The target was a DUF3244 domain-containing protein from Ornithobacterium rhinotracheale.

Target sequence: MKKNKFPHILGALFFAILLISCKNTVNSQDINMPLVINPEYRIYDTHGERGYEVSFTLKQKSPRPVAIVLNKIKQNLSDNDYQGKSYHFNVITHTKIKDYKIEVYNSTPNGLIYKDKDTYYLQPIFFNLKN

The starting binder was a helical miniprotein of 89 residues.

Starting sequence: SISAAEEYQIVSNFASLEFQLKQYRSLKKENEDGPSEEILEDLEDVRNSMLRNLESMQKKIKKAPTGAENYQKMYDGIKKEVIELLASQ

Structure prediction before any mutation:
């Protein structure tokens, strides 16, 4: 009798459902995404701005992620967010001028988004919350 | 019962852990084909990250008021898989 691989099957189903919910062709195949070292964040609340201060290091410089998803917020990344292989940037959630209400679908997990030609790929990442 | 915010966090842990398992298996195969210090460092980094992820996931499941039994079963299964993978050498 074949043993039920319940945790893998259910986890794979959740992951597959999450990918289907992302309409811009997010795919986990055919791209060698770099290993992410020490992915961390802390919550900050300073004069007129709140958000997440994020840091991580990529094992290779290429390919580079084009966006982050953290706690339902998607934010594009640019050359200002890294130096070499090390990333350090803020994901802004609130400012005095406006609340950032950029919604990511509820089922999109935390991670880094990569682009290869016309296809987007999600690398799910566990970002460790620091105090 | 478990809130949508709590469920999102647990599901996010599961997604990253499934990806980490895939990474670890891939690195083990690379190591079998050609061992190197870099691959061994990567294996250790992924191992530590998986263990931190499991700890975080268990904490979130135990904090859920009710209805967490299915998530606990999912956790127990994936934890067993991680332990078996890490023990295989």
């Amino acid at each position: 009798m074949k043993k039920n691989k319940f945790p893998h099957i259910l986890g794979a189903l959740f992951f597959a459902i999450l990918l289907i919910s992302c309409k811009n062709t997010v795919n986990s195949q055919d791209i060698n995404m770099p290993l992410v070292i020490n992915p961390e964040y802390r919550i900050y609340d300073t004069h007129g701005e709140r958000g997440y201060e994020v840091s991580f290091t990529l094992k290779q410089k290429s390919p580079r992620p084009v966006a982050i998803v953290l706690n339902k917020i998607k934010q594009n990344l640019s050359d200002n967010d890294y130096q070499g292989k090390s990333y350090h940037f803020n994901v802004i959630t609130h400012t005095k001028i406006k609340d950032y209400k950029i919604e990511v679908y509820n089922s999109t997990p935390n991670g880094l988004i990569y682009k290869d030609k016309d296809t987007y790929y999600l690398q799910p990442i566990f970002f460790n919350l620091k105090n | 019962s478990i809130s949508a915010a709590e469920e999102y966090q647990i599901v996010s842990n599961f997604a990253s852990l499934e990806f980490q398992l895939k990474q670890y298996r891939s690195l083990k195969k690379e190591n079998e084909d050609g061992p190197s210090e870099e691959i061994l460092e990567d294996l250790e980094d992924v191992r530590n990250s998986m263990l931190r992820n499991l700890e975080s996931m268990q904490k979130k499941i135990k904090k859920a008021p009710t209805g967490a039994e299915n998530y606990q079963k999912m956790y127990d299964g994936i934890k067993k898989e991680v332990i078996e993978l890490l023990a295989s050498q």

The target's site included loops around Asn71 and Pro109, a nonpolar stretch from Pro124 to Phe126, and Leu35 and Ile37 near the charged Lys59. The binder met these with its first two helices.

All structures and mutational effects were computed predictions, not measurements. Each step was compared with the baseline, the best design up to that point.

## Step 1: Met74

The binder's Met74 to Gln substitution greatly reduced predicted affinity. Neither side chain, on helix 3, held a steady target contact, and binder Ser16 even gained a hydrogen bond to the backbone of target Phe126. The contacts did not explain the loss.

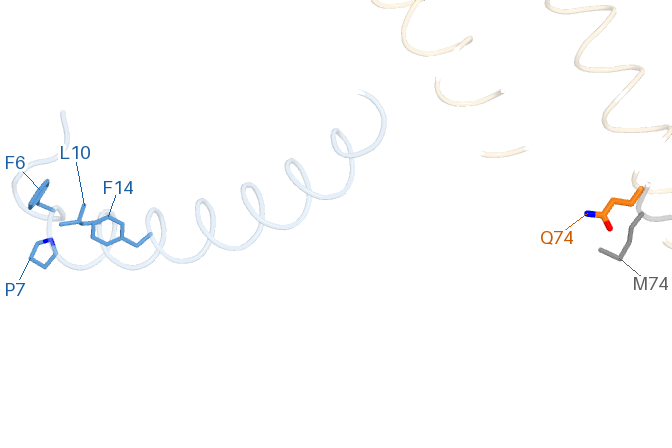
Met74 to Gln near target Phe6, Pro7, Leu10 and Phe14, with the old side chain gray, the new orange and target residues blue. Dashes in these pictures mark polar contacts in a single prediction; a bond that most other predictions lack is treated as absent in the text.

## Step 2: Tyr8 and Asn53

Carrying Tyr8 to Asp and Asn53 to Gln, the binder was predicted to bind worse. On helix 1, Tyr8 had packed against target Asn71, Lys72, Asn106 and Thr108, hydrogen bonding to Asn110 and the Lys72 and Thr108 backbones. In a shifted pose, Asp offered only a salt bridge to Lys72. Gln53, on helix 2, merely grazed target Phe126, where Asn had packed. Either loss could have mattered.

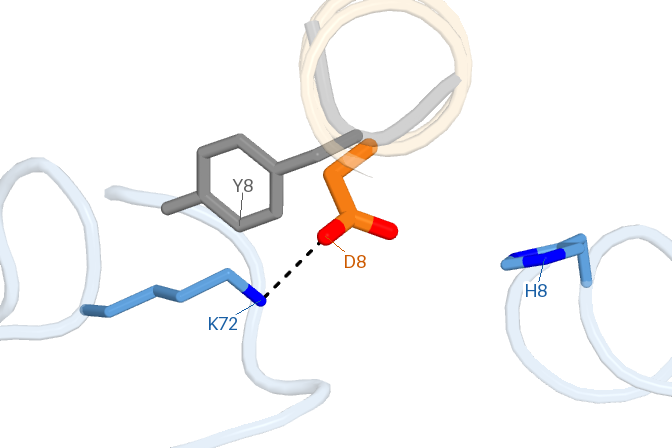
Tyr8 to Asp near target His8 and Lys72, with the old binder overlaid on the new pose.

## Step 3: Ser16

Here Ser16 to Ala, on helix 1, raised predicted binding. The pose shifted, but both residues packed against target Pro124, Ile125 and Phe126. A methyl group probably suited this nonpolar patch better than a hydroxyl, which is costly to strip of water. Ala16 entered the baseline.

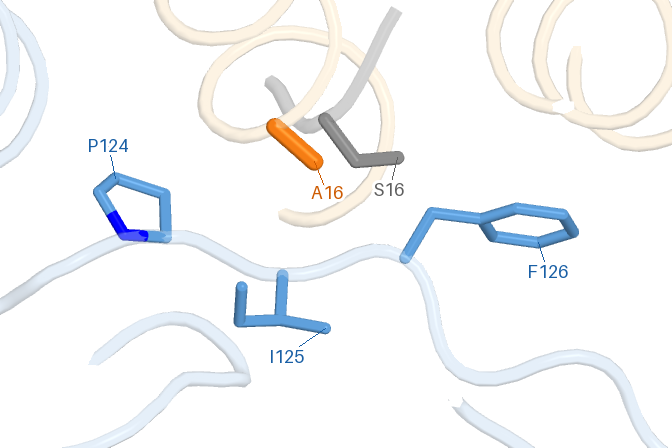
Ser16 to Ala beside target Pro124, Ile125 and Phe126.

## Step 4: Asn13

One would expect the Asn13 to Leu variant to bind about as tightly as the baseline. Leu packed against target Phe126, which Asn had only brushed. However, the binder moved, its Ala16 and Asn53 lost that ring, and Ala16 also left target Pro124. Despite small gains elsewhere, contacts seemed traded rather than added.

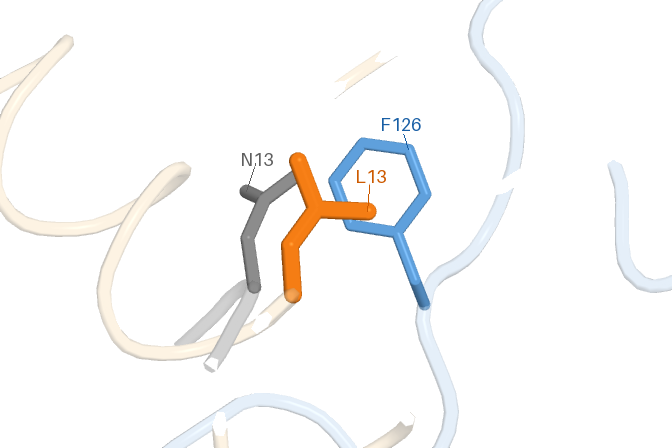
Asn13 to Leu beside target Phe126.

## Step 5: Val11 and Glu18

With Val11 to Ala and Glu18 to Phe, modelled binding was about as strong as before. Neither helix 1 position had held a steady contact. In the new pose, Ala11 grazed target Ala12, Leu13 and Ala16, and Phe18 met target Ile17. Binder Ser12 lost target Pro109, perhaps offsetting the added nonpolar contact.

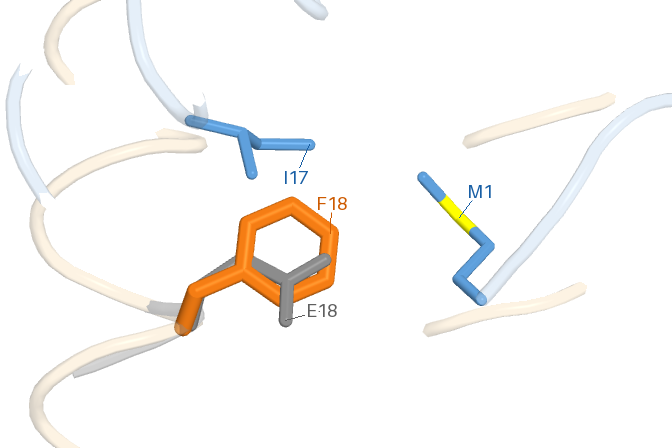
Glu18 to Phe near target Met1 and Ile17, with the old binder overlaid on the new pose.

## Step 6: Asp45 and Arg52

Together, Asp45 to Ile and Arg52 to Glu enhanced predicted affinity. On helix 2, Asp45 had touched target Ile37, whereas Ile reached both Leu35 and Ile37. Position 52 only skimmed target Phe126 and Asn128 in either form. Replacing a charge against two aliphatic residues was a plausible explanation, although neither mutation was tested alone. Both joined Ala16 in the baseline.

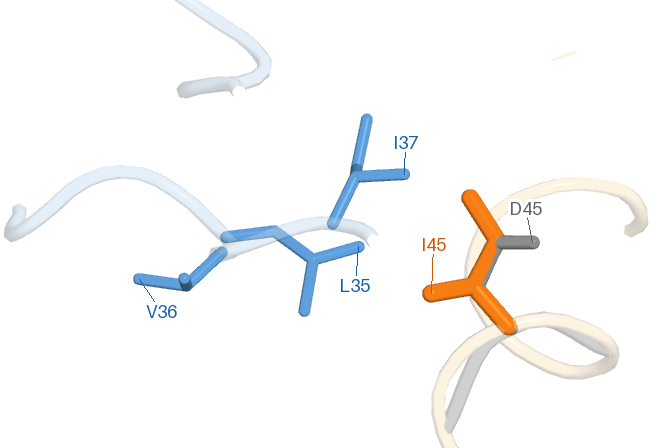
Asp45 to Ile beside target Leu35, Val36 and Ile37, with the old binder overlaid on the new pose.

## Step 7: Val11

Carrying Val11 to Thr, the binder was predicted to bind like the baseline. Val11 now lay against target Gly11 and Phe14, while the more polar Thr made no lasting contact as the pose shifted. That packing apparently contributed little.

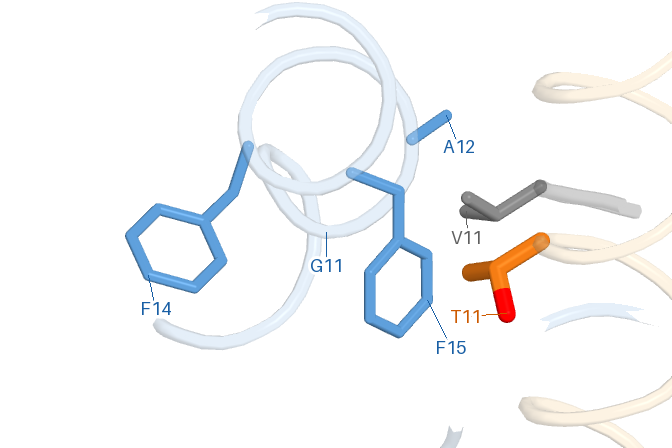
Val11 to Thr near target Gly11, Ala12, Phe14 and Phe15.

## Step 8: Glu7 and Ala16

Here Glu7 to Met and Ala16 to Met sharply lowered predicted binding. Glu7, on helix 1, had touched target Pro7, and Ala16 had sat against target Pro124 through Phe126. The variant could not be placed reliably, so its contacts were unknown. Crowding at position 16 was plausible, but the mutations were not separated.

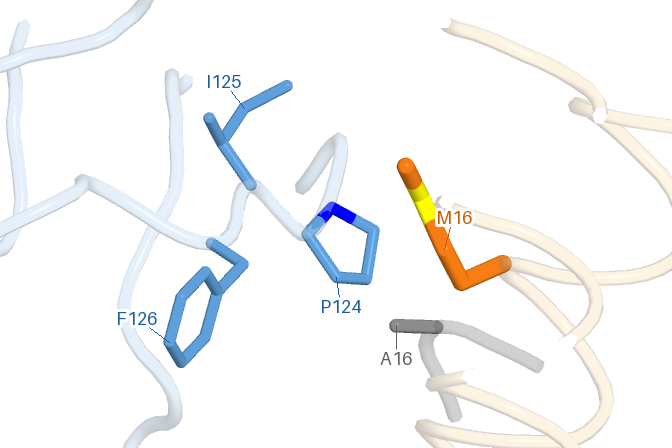
Ala16 to Met with target Pro124, Ile125 and Phe126.

## Step 9: Ala16

The Ala16 to Gly variant would be expected to bind about as tightly as the baseline. Lacking the methyl group, Gly made only faint contact with target Pro124 through Phe126. The shifted binder may have compensated: Glu52 formed a salt bridge with target Lys130, Asn53 hydrogen bonded to target Asn128, and Met57 reached target Phe126.

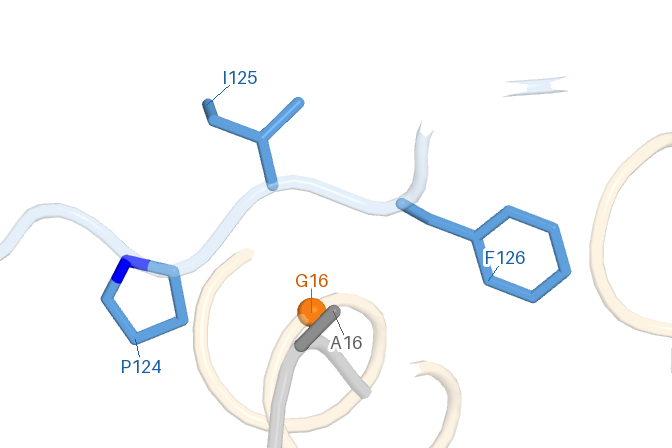
Ala16 to Gly beside target Pro124, Ile125 and Phe126.

## Step 10: Tyr8 and Val11

In the variant with Tyr8 to Lys and Val11 to Leu, modelled binding was weaker. The pose changed, and tyrosine's network, by now including target Phe14 and Pro109, gave way to packing and a backbone hydrogen bond at target Asn106 alone. Leu11 lost valine's contacts. Since Thr11 had lost those without penalty, removing the tyrosine was the likelier cause.

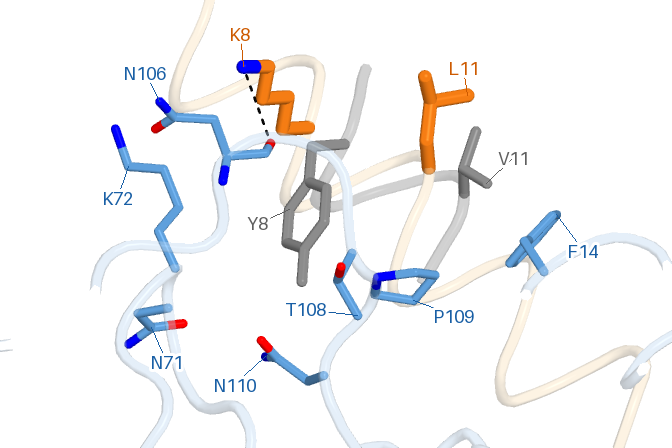
Tyr8 to Lys and Val11 to Leu near target Phe14, Asn71, Lys72, Asn106 and Thr108 through Asn110.

## Step 11: Ala15 and Asn70

The Ala15 to Lys and Asn70 to Asp substitutions were roughly neutral for predicted affinity. On helix 1, Lys15 retained alanine's contact with target Pro109, possibly through its aliphatic stem. On helix 3, Asp70 lost target His8, and the shifted pose separated binder Asn13 from target Phe126. Neither contact appeared essential.

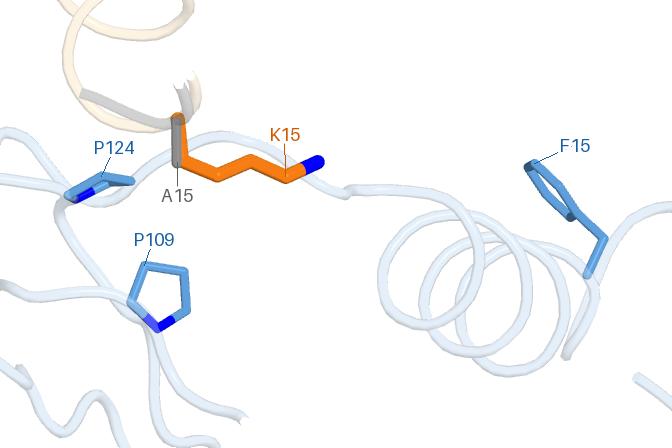
Ala15 to Lys near target Phe15, Pro109 and Pro124.

## Step 12: Phe14 and Ala15

Carrying Phe14 to Ser and Ala15 to Ile, the binder was predicted to match the baseline. Ser14 gave up aromatic packing with target Phe15, while the larger Ile15 added target Pro124 to its Pro109 contact. The effects may have cancelled, or both may have been small.

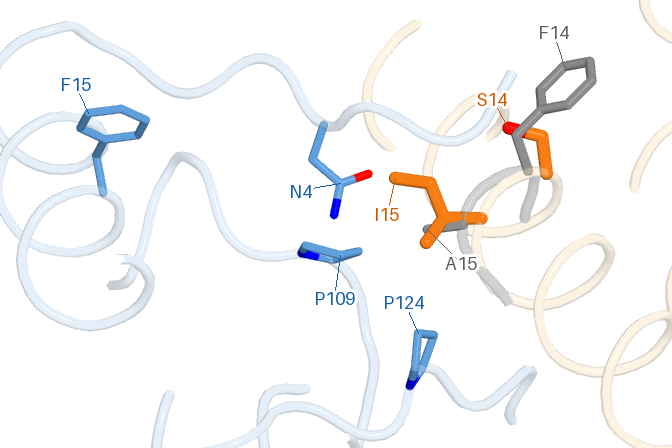
Phe14 to Ser and Ala15 to Ile near target Asn4, Phe15, Pro109 and Pro124.

## Step 13: Asp42

Here Asp42 to Phe, on helix 2, greatly lowered predicted binding. Asp had packed against target Leu35 and formed a salt bridge with target Lys59. Phe touched both in an altered pose but could not pair with the lysine's charge. The lost salt bridge, perhaps with the added bulk, probably explained the decline.

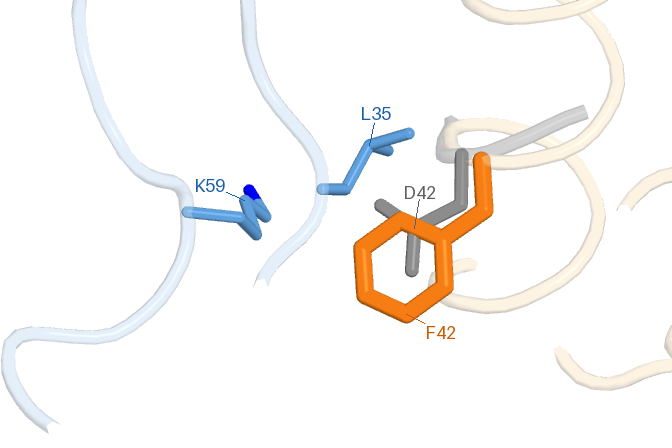
Asp42 to Phe beside target Leu35 and Lys59.

## Step 14: Asn13

One would expect the Asn13 to Tyr variant to bind more weakly. Both residues packed against target Phe126, but the binder shifted. Its Ala15 gained target Pro124 as Ala16 lost it, and Ile45 reached target Lys59. The ring may have been awkward to accommodate, though the contacts did not clearly show why Tyr fared worse than Leu.

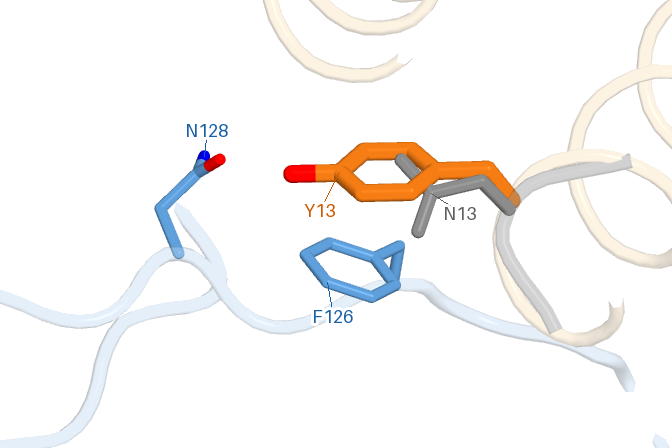
Asn13 to Tyr near target Phe126 and Asn128.

## Step 15: Asn70

In the Asn70 to Leu variant, modelled binding was about as strong as in the baseline. Leu exchanged asparagine's contact with target His8 for Phe6 and Ile9. These were suitable nonpolar partners, yet brought no evident advantage.

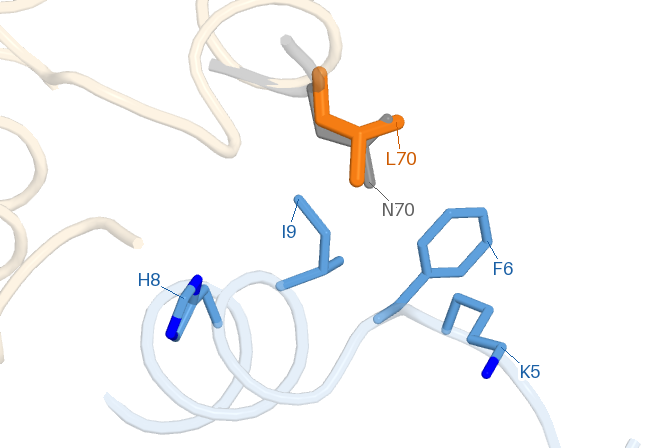
Asn70 to Leu near target Lys5, Phe6, His8 and Ile9.

## Step 16: Ala16 and Glu41

The Ala16 to Glu and Glu41 to Ala substitutions greatly reduced predicted affinity. Glu16 placed a charge against nonpolar target Pro124 through Phe126. Ala41, on helix 2, lost a salt bridge to target Lys59, though binder Glu38 formed one instead. As the pose moved, binder Tyr8 gained target Asn106 but lost Pro109 and Asn110, and binder Gln9 lost its hydrogen bond to target Asn71. An ill-fitting Glu16 was a likely but unisolated cause.

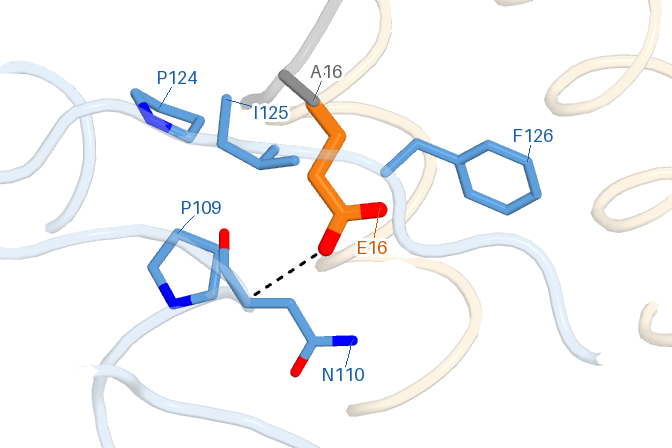
Ala16 to Glu near target Pro109, Asn110 and Pro124 through Phe126.

## Step 17: Asn70

Carrying Asn70 to Met, the binder was predicted to bind much like the baseline. Met lost target His8 and found no steady replacement. As with Asp and Leu, this position seemed to matter little.

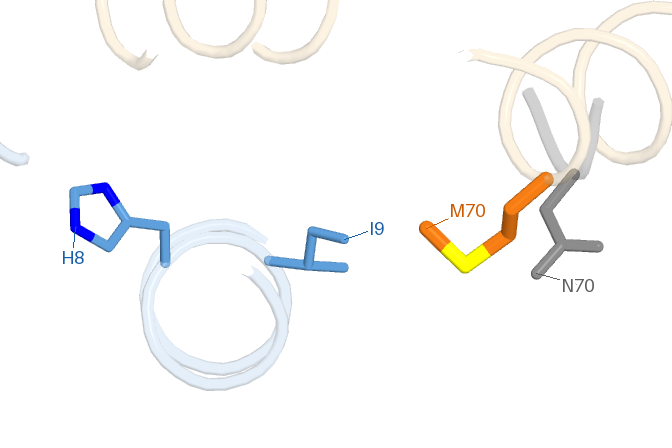
Asn70 to Met near target His8 and Ile9.

## The resulting design

The best design came from step 6 and carried Ser16 to Ala, Asp45 to Ile and Arg52 to Glu. It was predicted to bind far better than the start, with a confidently modelled interface.

Final sequence: SISAAEEYQIVSNFAALEFQLKQYRSLKKENEDGPSEEILEDLEIVRNSMLENLESMQKKIKKAPTGAENYQKMYDGIKKEVIELLASQ

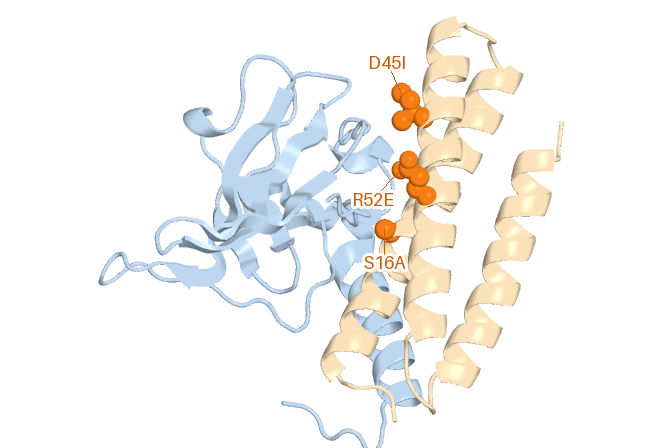
The final complex, with the target pale blue, the binder pale orange and changed side chains as orange spheres.

The predictions favored a binder with tyrosine at position 8, packing and hydrogen bonding among the target's Asn71 and Pro109 loops. They favored a small residue without a polar side chain, Ala or Gly, at binder position 16 against target Pro124 through Phe126. On helix 2, they favored Asp42 paired with target Lys59, and Ile45 against target Leu35 and Ile37, the latter tested only alongside Glu52. Binder Gln9, Ser12, Phe19, Val46 and Ser56 also held contacts but were never varied.

Binder positions 11, 15 and 70 appeared tolerant, and extra nonpolar contact alone did not reliably help. The predictions argued against Phe42, Tyr13 and Gln74 and, on evidence from paired mutations, against a charge at position 8 or a long or charged side chain at position 16.